# Side-chain swaps in an antibody Fv against human RBM26

The starting design was an antibody Fv modelled against a segment of human RNA-binding protein 26 (RBM26).

Target sequence: TKLELRKVPPELNNISKLNEHFSRFGTLVNLQVAYNGDPEGALIQFATYEEAKKAISSTEAVLNNRFIKVYWHRE

Starting design: VH: QVQLQESGAGLVKPSETLSLTCGVAGGSFSTYYWSWIRQPPGKGLEWIGEIVHSGSTSYNPSLKSRVTISVDTSKSQFSLKLSSVTAADTAVYYCARSPFYSYTDTTWFDYWGQGTLVTVSS VL: DIQMTQSPSILSASVGDRVTITCRASQSIESNLAWYQQKPGKAPTLVIYDASSLESGVPSRFSGTESGTEFTLTISSLQPDDFATYYCQQYDRYPMTFGQGTKLEIK

Backbone model:
Amino acid sequence: TKLELRKVPPELNNISKLNEHFSRFGTLVNLQVAYNGDPEGALIQFATYEEAKKAISSTEAVLNNRFIKVYWHRE
Amino acid sequence: QVQLQESGAGLVKPSETLSLTCGVAGGSFSTYYWSWIRQPPGKGLEWIGEIVHSGSTSYNPSLKSRVTISVDTSKSQFSLKLSSVTAADTAVYYCARSPFYSYTDTTWFDYWGQGTLVTVSS
Amino acid sequence: DIQMTQSPSILSASVGDRVTITCRASQSIESNLAWYQQKPGKAPTLVIYDASSLESGVPSRFSGTESGTEFTLTISSLQPDDFATYYCQQYDRYPMTFGQGTKLEIK
Repeated sequence: TKLELRKVPPELNNISKLNEHFSRFGTLVNLQVAYNGDPEGALIQFATYEEAKKAISSTEAVLNNRFIKVYWHRE
Repeated sequence: QVQLQESGAGLVKPSETLSLTCGVAGGSFSTYYWSWIRQPPGKGLEWIGEIVHSGSTSYNPSLKSRVTISVDTSKSQFSLKLSSVTAADTAVYYCARSPFYSYTDTTWFDYWGQGTLVTVSS
Repeated sequence: DIQMTQSPSILSASVGDRVTITCRASQSIESNLAWYQQKPGKAPTLVIYDASSLESGVPSRFSGTESGTEFTLTISSLQPDDFATYYCQQYDRYPMTFGQGTKLEIK
């Protein structure tokens, strides 16, 4: 249910911007910017696996930036 | 084969707007990223910005306040406007294409126009 | 911004020589690096993409390697047609940036 972002420009790595993009795919239950001490990292958690799968499968560039990468989070 | 060709005025007065158009022939217009890149005489290359078919743009922060890139998909053309020019904007201006294989893939510039010199002089 | 630093700025060599040009990125760019050749009065043309992949139609004497943030373009046996200026370019992040160039002169 958790997705990890990398290469998010620090000026865009904020709760408002990330919520605006990712809430289209489902209900967000957790959103952490600067995840794990990385100013370009973020953690996105959806309420369900299906919502997270919809988000990572999207062909839409995150925050209109084709270099931002989305991965499944590994515990 | 895809061909790109720059056109526009080669002489622009200081403080005015530089305006160029890139015509794209051959191949699909809608599956690539389209860039403007410039090279001052005897110097290196600077990426100005890019546009996709949908009109979405990304600009070099160093130029962002003065740059507009636009697209006319019906003519397979995209354009550059650079406002408030100075002598420092004198350069050969190139249009170039980046291949697009998926939304998350990033790529190099595989085709370039021939370039057009724009001189900023009073 | 990611700075790309090329060396040397000018390289003089003879036909048949093995030459190397280096490009160092100011931070990790993975393999997201291209090399371009530019002849006087002409647009750049792609030689290497993804740090080490040879573009179609480019002679096999050209090769690219990487180690960390350092990237190398090698021409194994220099030919007269290889006289040109070479640029590296990163496409890991916005803005895409180029090295300052290496002018390869044939003695």

Binder residues carry the prefix HC (heavy chain) or LC (light chain), and unprefixed residues belong to the target. Numbering runs sequentially along each chain.

The Fv sat over the target loop running from N64 to F67. HC Y33 lay against R66, HC E50 formed a salt bridge with it, and HC S56 and the backbone of HC T57 hydrogen-bonded to N64. HC T106, LC Y94 and LC M96 gathered around F67, with LC Y94 also meeting N65. Beyond the loop, the backbone of HC T104 hydrogen-bonded to K69, and salt bridges joined LC E30 and LC D92 to K7 and LC R93 to E40.

Every structure and binding effect described here was predicted by computation, not measured. Each candidate was made from the best design so far, the incumbent, and compared with it.

## Candidate 1: HC V to H at position 52

In terms of predicted binding, swapping V to H at HC position 52 was neither a gain nor a loss. The valine, in CDR-H2, had no steady contact with the target, and histidine only grazed T59. Elsewhere, HC E50 and HC F100 settled against R66, and HC S58 hydrogen-bonded to the N64 backbone. These additions brought no evident benefit, and the starting design remained the incumbent.

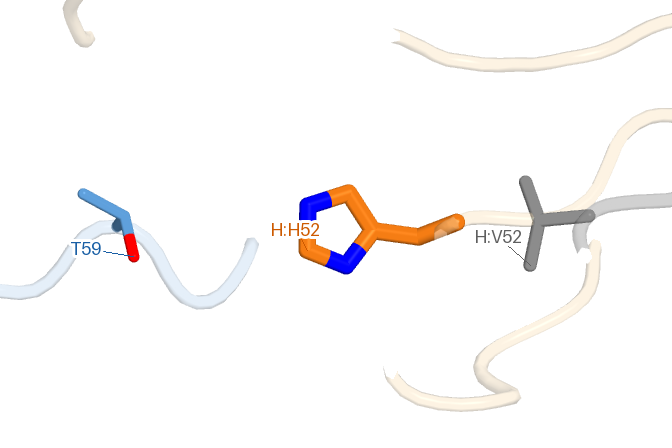
The V to H swap at HC position 52 near T59, with the old side chain gray, the new one orange and target residues blue. Throughout, dashed lines are the polar contacts of just the one model drawn; the description keeps to bonds found in a majority of the models.

## Candidate 2: LC D to I at position 92

As far as modelled binding went, swapping D to I at LC position 92 was detrimental. The aspartate, in CDR-L3, had rested against K7 and formed a salt bridge with it. The isoleucine variant could not be placed reliably on the target, so its contacts were unknown. Losing a negative charge beside the lysine was a plausible cause, and the aspartate stayed.

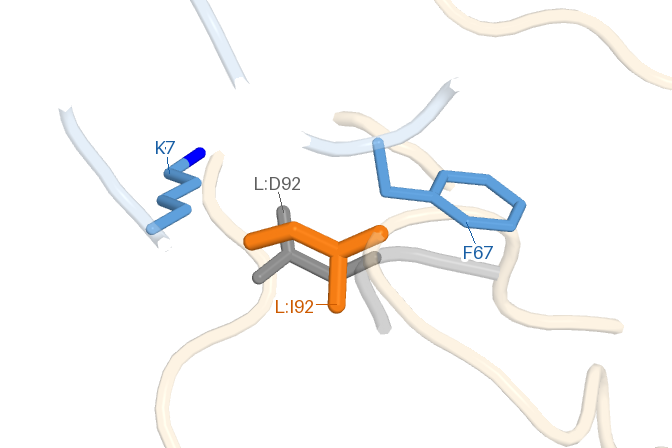
The D to I swap at LC position 92, with target K7 and F67.

## Candidate 3: HC V to Y at position 52

Predicted affinity after swapping V to Y at HC position 52 stood above that of the incumbent. Where valine had made no lasting contact, tyrosine hydrogen-bonded to the backbone of T59, and HC F100 came to lie against T59, A61 and R66. Tyrosine's longer, hydroxyl-tipped side chain probably spanned a gap that valine could not and histidine only just did. The swap was carried forward.

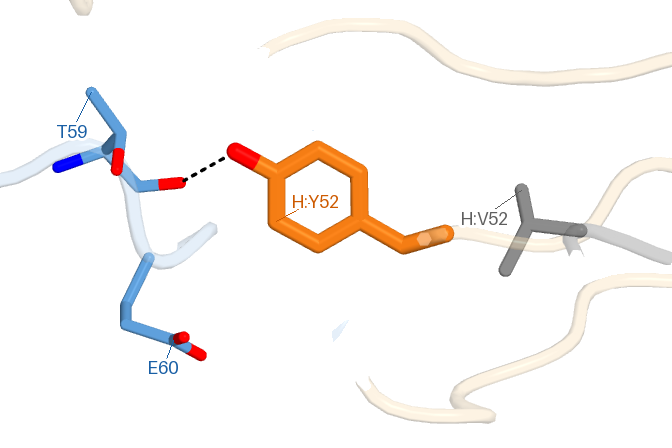
The V to Y swap at HC position 52, with target T59 and E60.

## Candidate 4: HC T to S at position 107

Set against the incumbent, the swap of T to S at HC position 107 was computed to be equivalent. Threonine at this CDR-H3 site had only brushed R66. Serine, which keeps the hydroxyl without the methyl group, hydrogen-bonded to R66 and rested on F67, while HC S98 also bonded to R66. The contacts did not explain why this yielded no gain, and serine was not adopted.

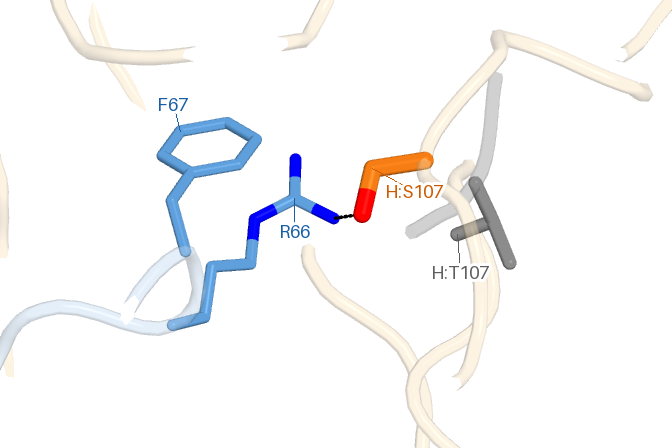
The T to S swap at HC position 107, with target R66 and F67.

## Candidate 5: HC T to E at position 106

With T swapped to E at HC position 106, modelled binding appeared unaffected. The threonine, in CDR-H3, had leaned on F67 and hydrogen-bonded to K69, whereas glutamate found no stable partner despite the basic residues nearby. HC T107 moved against R66, and HC F100 lost touch with A61. The contacts of HC T106 seemed dispensable in this setting, but the incumbent was unchanged.

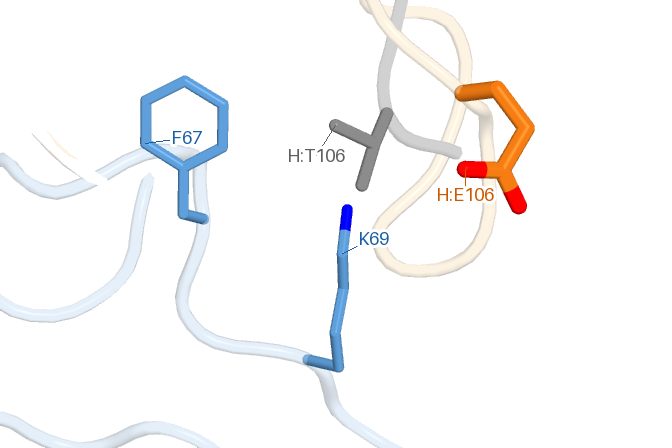
The T to E swap at HC position 106, with target F67 and K69.

## Candidate 6: HC T to A at position 107

Swapping T to A at HC position 107 pushed predicted binding downward. Alanine sat against F67 in place of threonine's faint contact with R66. HC S98 and the backbone of HC P99 gained hydrogen bonds to R66, and HC D105 gained a salt bridge to K69.

However, HC Y52 lost its bond to the T59 backbone, and HC F100 left T59 and A61. Those contacts had arrived with candidate 3, and their loss may have outweighed the additions. Alanine was set aside.

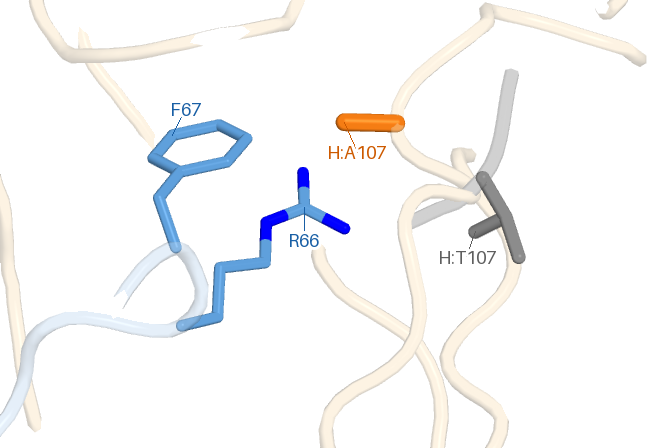
The T to A swap at HC position 107, with target R66 and F67.

## Candidate 7: HC T to G at position 107

In terms of computed binding, swapping T to G at HC position 107 was an improvement over the incumbent. Glycine only skimmed R66 and F67, little more than threonine had done, but its neighbours engaged. HC S98 and HC T106 hydrogen-bonded to R66, and the backbone of HC Y103 bonded to K69, although LC D92 lost a backbone bond to K7.

Neither smaller size nor the HC S98 bond could explain the gain alone, since serine and alanine shared both. Glycine's backbone freedom may have let CDR-H3 settle more favorably. This candidate became the incumbent.

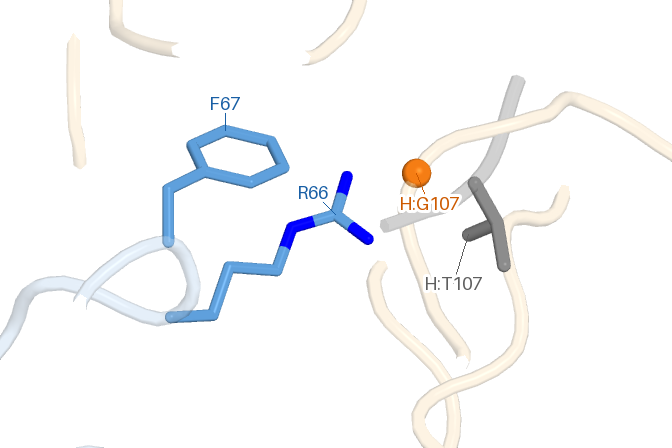
The T to G swap at HC position 107, with target R66 and F67.

## Candidate 8: HC S to E at position 56

As far as predicted binding went, swapping S to E at HC position 56 was neutral. In the incumbent, this CDR-H2 serine made only glancing contact with N64. The longer glutamate lay against N64, while HC T31 lost its contact with T59. Asparagine offers no charge for glutamate to pair with, so the swap may simply have traded one modest contact for another. Serine was retained.

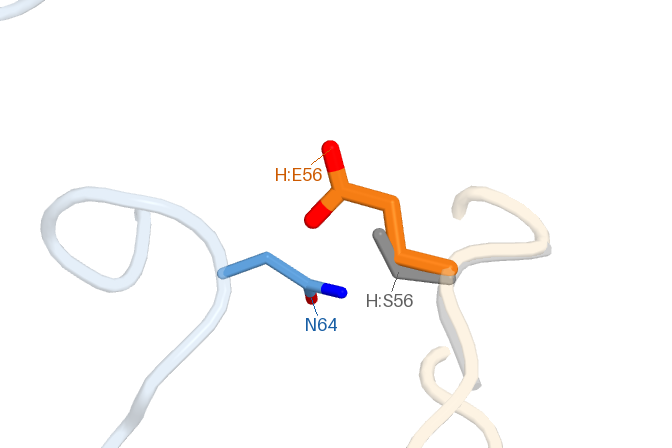
The S to E swap at HC position 56, with target N64.

## Candidate 9: LC N to Y at position 32

Expected affinity after swapping N to Y at LC position 32 stood level with that of the incumbent. The asparagine, in CDR-L1, had scarcely reached K7, whereas tyrosine rested against K69, and HC F100 gained contact with E60. Against that, the backbone bond from HC Y103 to K69, the packing of LC D92 against K7 and the salt bridge from LC R93 to E40 disappeared. LC R93 also drew near the similarly charged K7. Gains and losses apparently cancelled, and the swap was not kept.

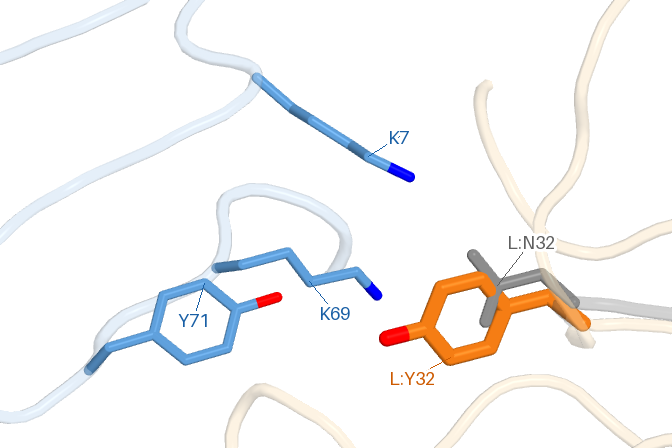
The N to Y swap at LC position 32, with target K7, K69 and Y71.

## Candidate 10: LC N to W at position 32

Compared with the incumbent, the swap of N to W at LC position 32 came out better in predicted binding. Like tyrosine, tryptophan replaced a marginal contact at K7 with packing against K69, and LC R93 again approached K7. This time the surrounding contacts survived. A broad aromatic ring suits lysine's long carbon chain and charged tip, and the advantage probably came from adding that contact without giving up others. Tryptophan was carried forward.

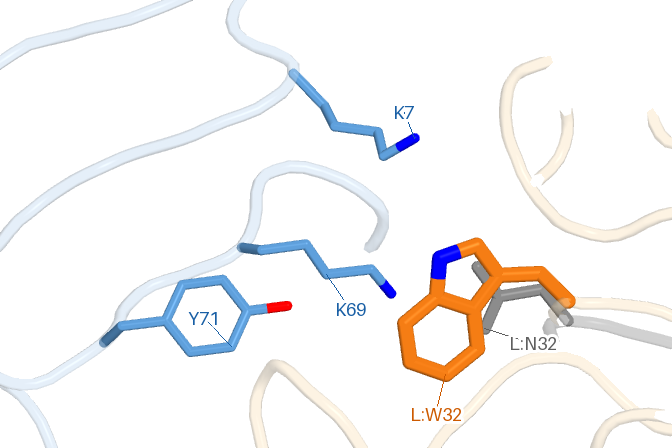
The N to W swap at LC position 32, with target K7, K69 and Y71.

## Candidate 11: HC T to K at position 106

With T swapped to K at HC position 106, modelled binding appeared greatly diminished. Threonine had hydrogen-bonded to R66 and leaned on F67. Lysine spread across R66, F67 and K69, but it lacked that bond and brought its positive charge close to K69. Contacts from HC T31 to T59, HC T57 to N64 and HC Y103 to A61 also went, although HC E50 added packing against R66. Repulsion and the wider disruption likely overwhelmed the extra packing, and the incumbent stood.

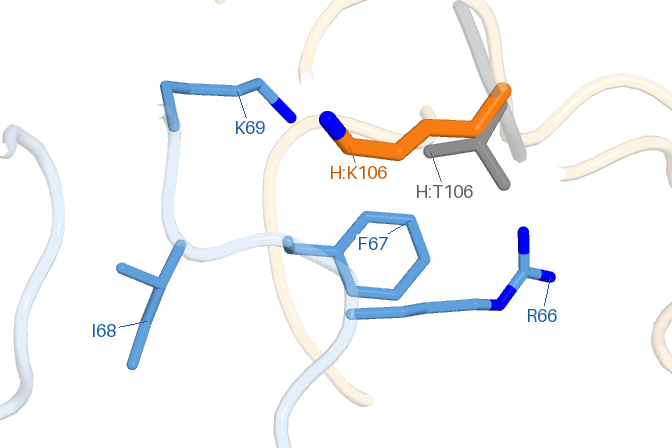
The T to K swap at HC position 106, with target R66, F67, I68 and K69.

## Candidate 12: HC E to Y at position 50

Swapping E to Y at HC position 50 drove predicted binding sharply downward. The glutamate, in CDR-H2, had supplied the salt bridge to R66. No dependable arrangement of the complex emerged with tyrosine, so the cause could only be inferred. A bulky neutral ring would remove the arginine's charge partner and might crowd the residues around it. Glutamate was retained.

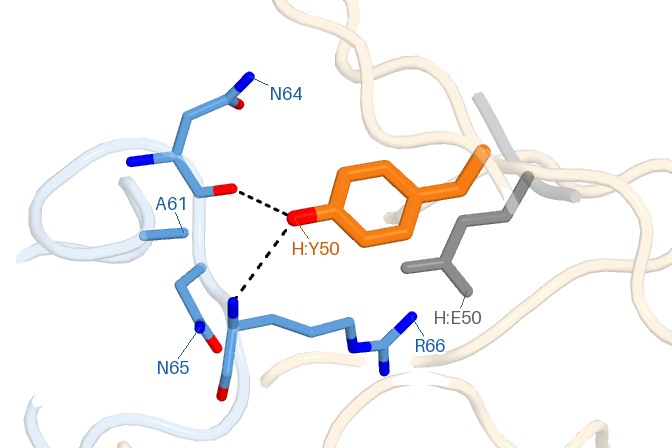
The E to Y swap at HC position 50, with target A61, N64, N65 and R66.

## Candidate 13: HC G to E at position 107

In terms of modelled binding, swapping G to E at HC position 107 was a large step backward. Glutamate pressed against R66 and F67, which glycine had only skimmed, and formed a salt bridge with K69. HC E50 added packing against R66, and LC D92 regained its backbone bond to K7. Yet HC S98 lost its bond to R66, and HC Y103 lost both its contact with A61 and its backbone bond to K69. Accommodating the long side chain probably distorted CDR-H3, and glycine stayed.

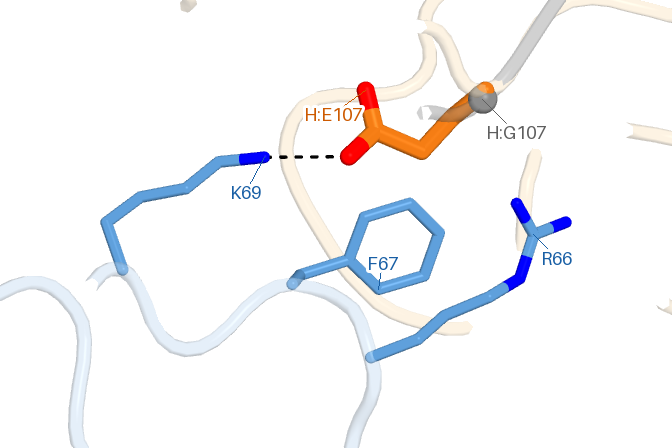
The G to E swap at HC position 107, with target R66, F67 and K69.

## Candidate 14: HC T to E at position 106

As far as computed binding went, swapping T to E at HC position 106 of this incumbent was severely detrimental. Threonine's bond to R66 and packing against F67 gave way to faint contacts with both. The links from HC T31 to T59, HC T57 to N64 and HC S98 to R66 were lost. HC Y103 gained a hydrogen bond to the backbone of target S58, and the backbone of LC D92 gained one to K7.

The same swap had been neutral in candidate 5, before HC G107 and LC W32 were present. HC T106 acquired its bond to R66 when the glycine arrived, which may have made it harder to replace. The swap was not kept.

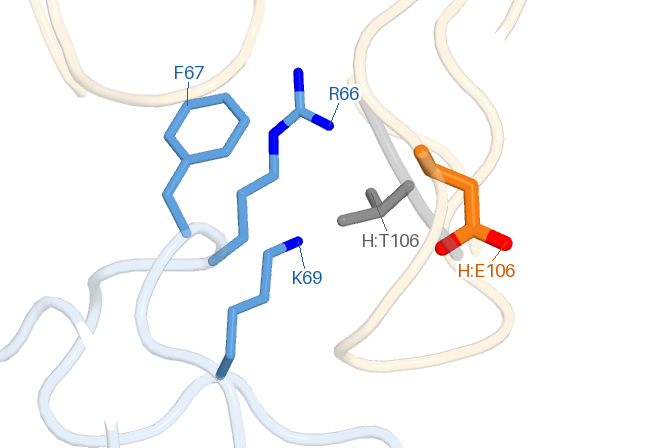
The T to E swap at HC position 106, with target R66, F67 and K69.

## The final design and what RBM26 favored

Candidate 10 ranked highest in the series, combining V to Y at HC position 52, T to G at HC position 107 and N to W at LC position 32. Its predicted binding was far better than that of the start, and its interface was modelled with confidence.

Final design: VH: QVQLQESGAGLVKPSETLSLTCGVAGGSFSTYYWSWIRQPPGKGLEWIGEIYHSGSTSYNPSLKSRVTISVDTSKSQFSLKLSSVTAADTAVYYCARSPFYSYTDTGWFDYWGQGTLVTVSS VL: DIQMTQSPSILSASVGDRVTITCRASQSIESWLAWYQQKPGKAPTLVIYDASSLESGVPSRFSGTESGTEFTLTISSLQPDDFATYYCQQYDRYPMTFGQGTKLEIK

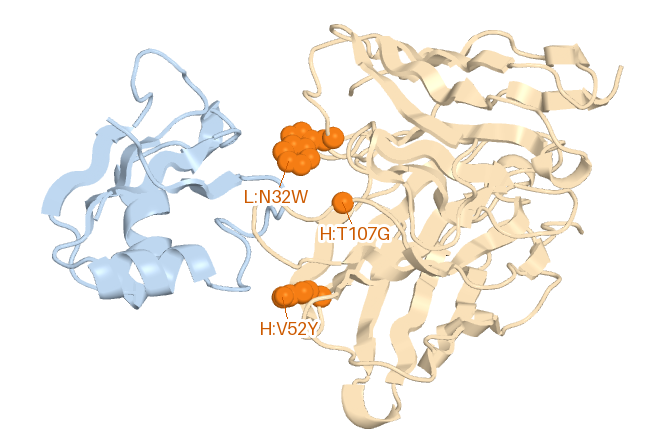
The whole final complex, with the target pale blue, the binder pale orange and the side chains that differ from the start as orange spheres.

The predictions favored a binder built around R66 and F67. R66 took an acidic partner at HC position 50, aromatic packing from HC Y33 and HC F100, and hydrogen bonds from the small hydroxyl side chains of HC S98 and HC T106. F67 lay among HC T106, LC Y91, LC Y94 and LC M96, while K7 paired with the acids LC E30 and LC D92. HC Y103 covered a broad patch including E60, A61, V62 and K69, though like several of these residues it was never varied.

Around that core, the predictions preferred tyrosine at HC position 52 to reach the T59 backbone, tryptophan at LC position 32 against K69, and glycine at HC position 107 beside threonine at 106. They disfavored replacing the acids at HC position 50 and LC position 92 with bulky neutral residues, placing alanine or glutamate at HC position 107, and putting either charge at HC position 106 in the final setting. New contacts, even salt bridges, tended not to help predicted binding when they displaced those already made with T59, A61 and R66.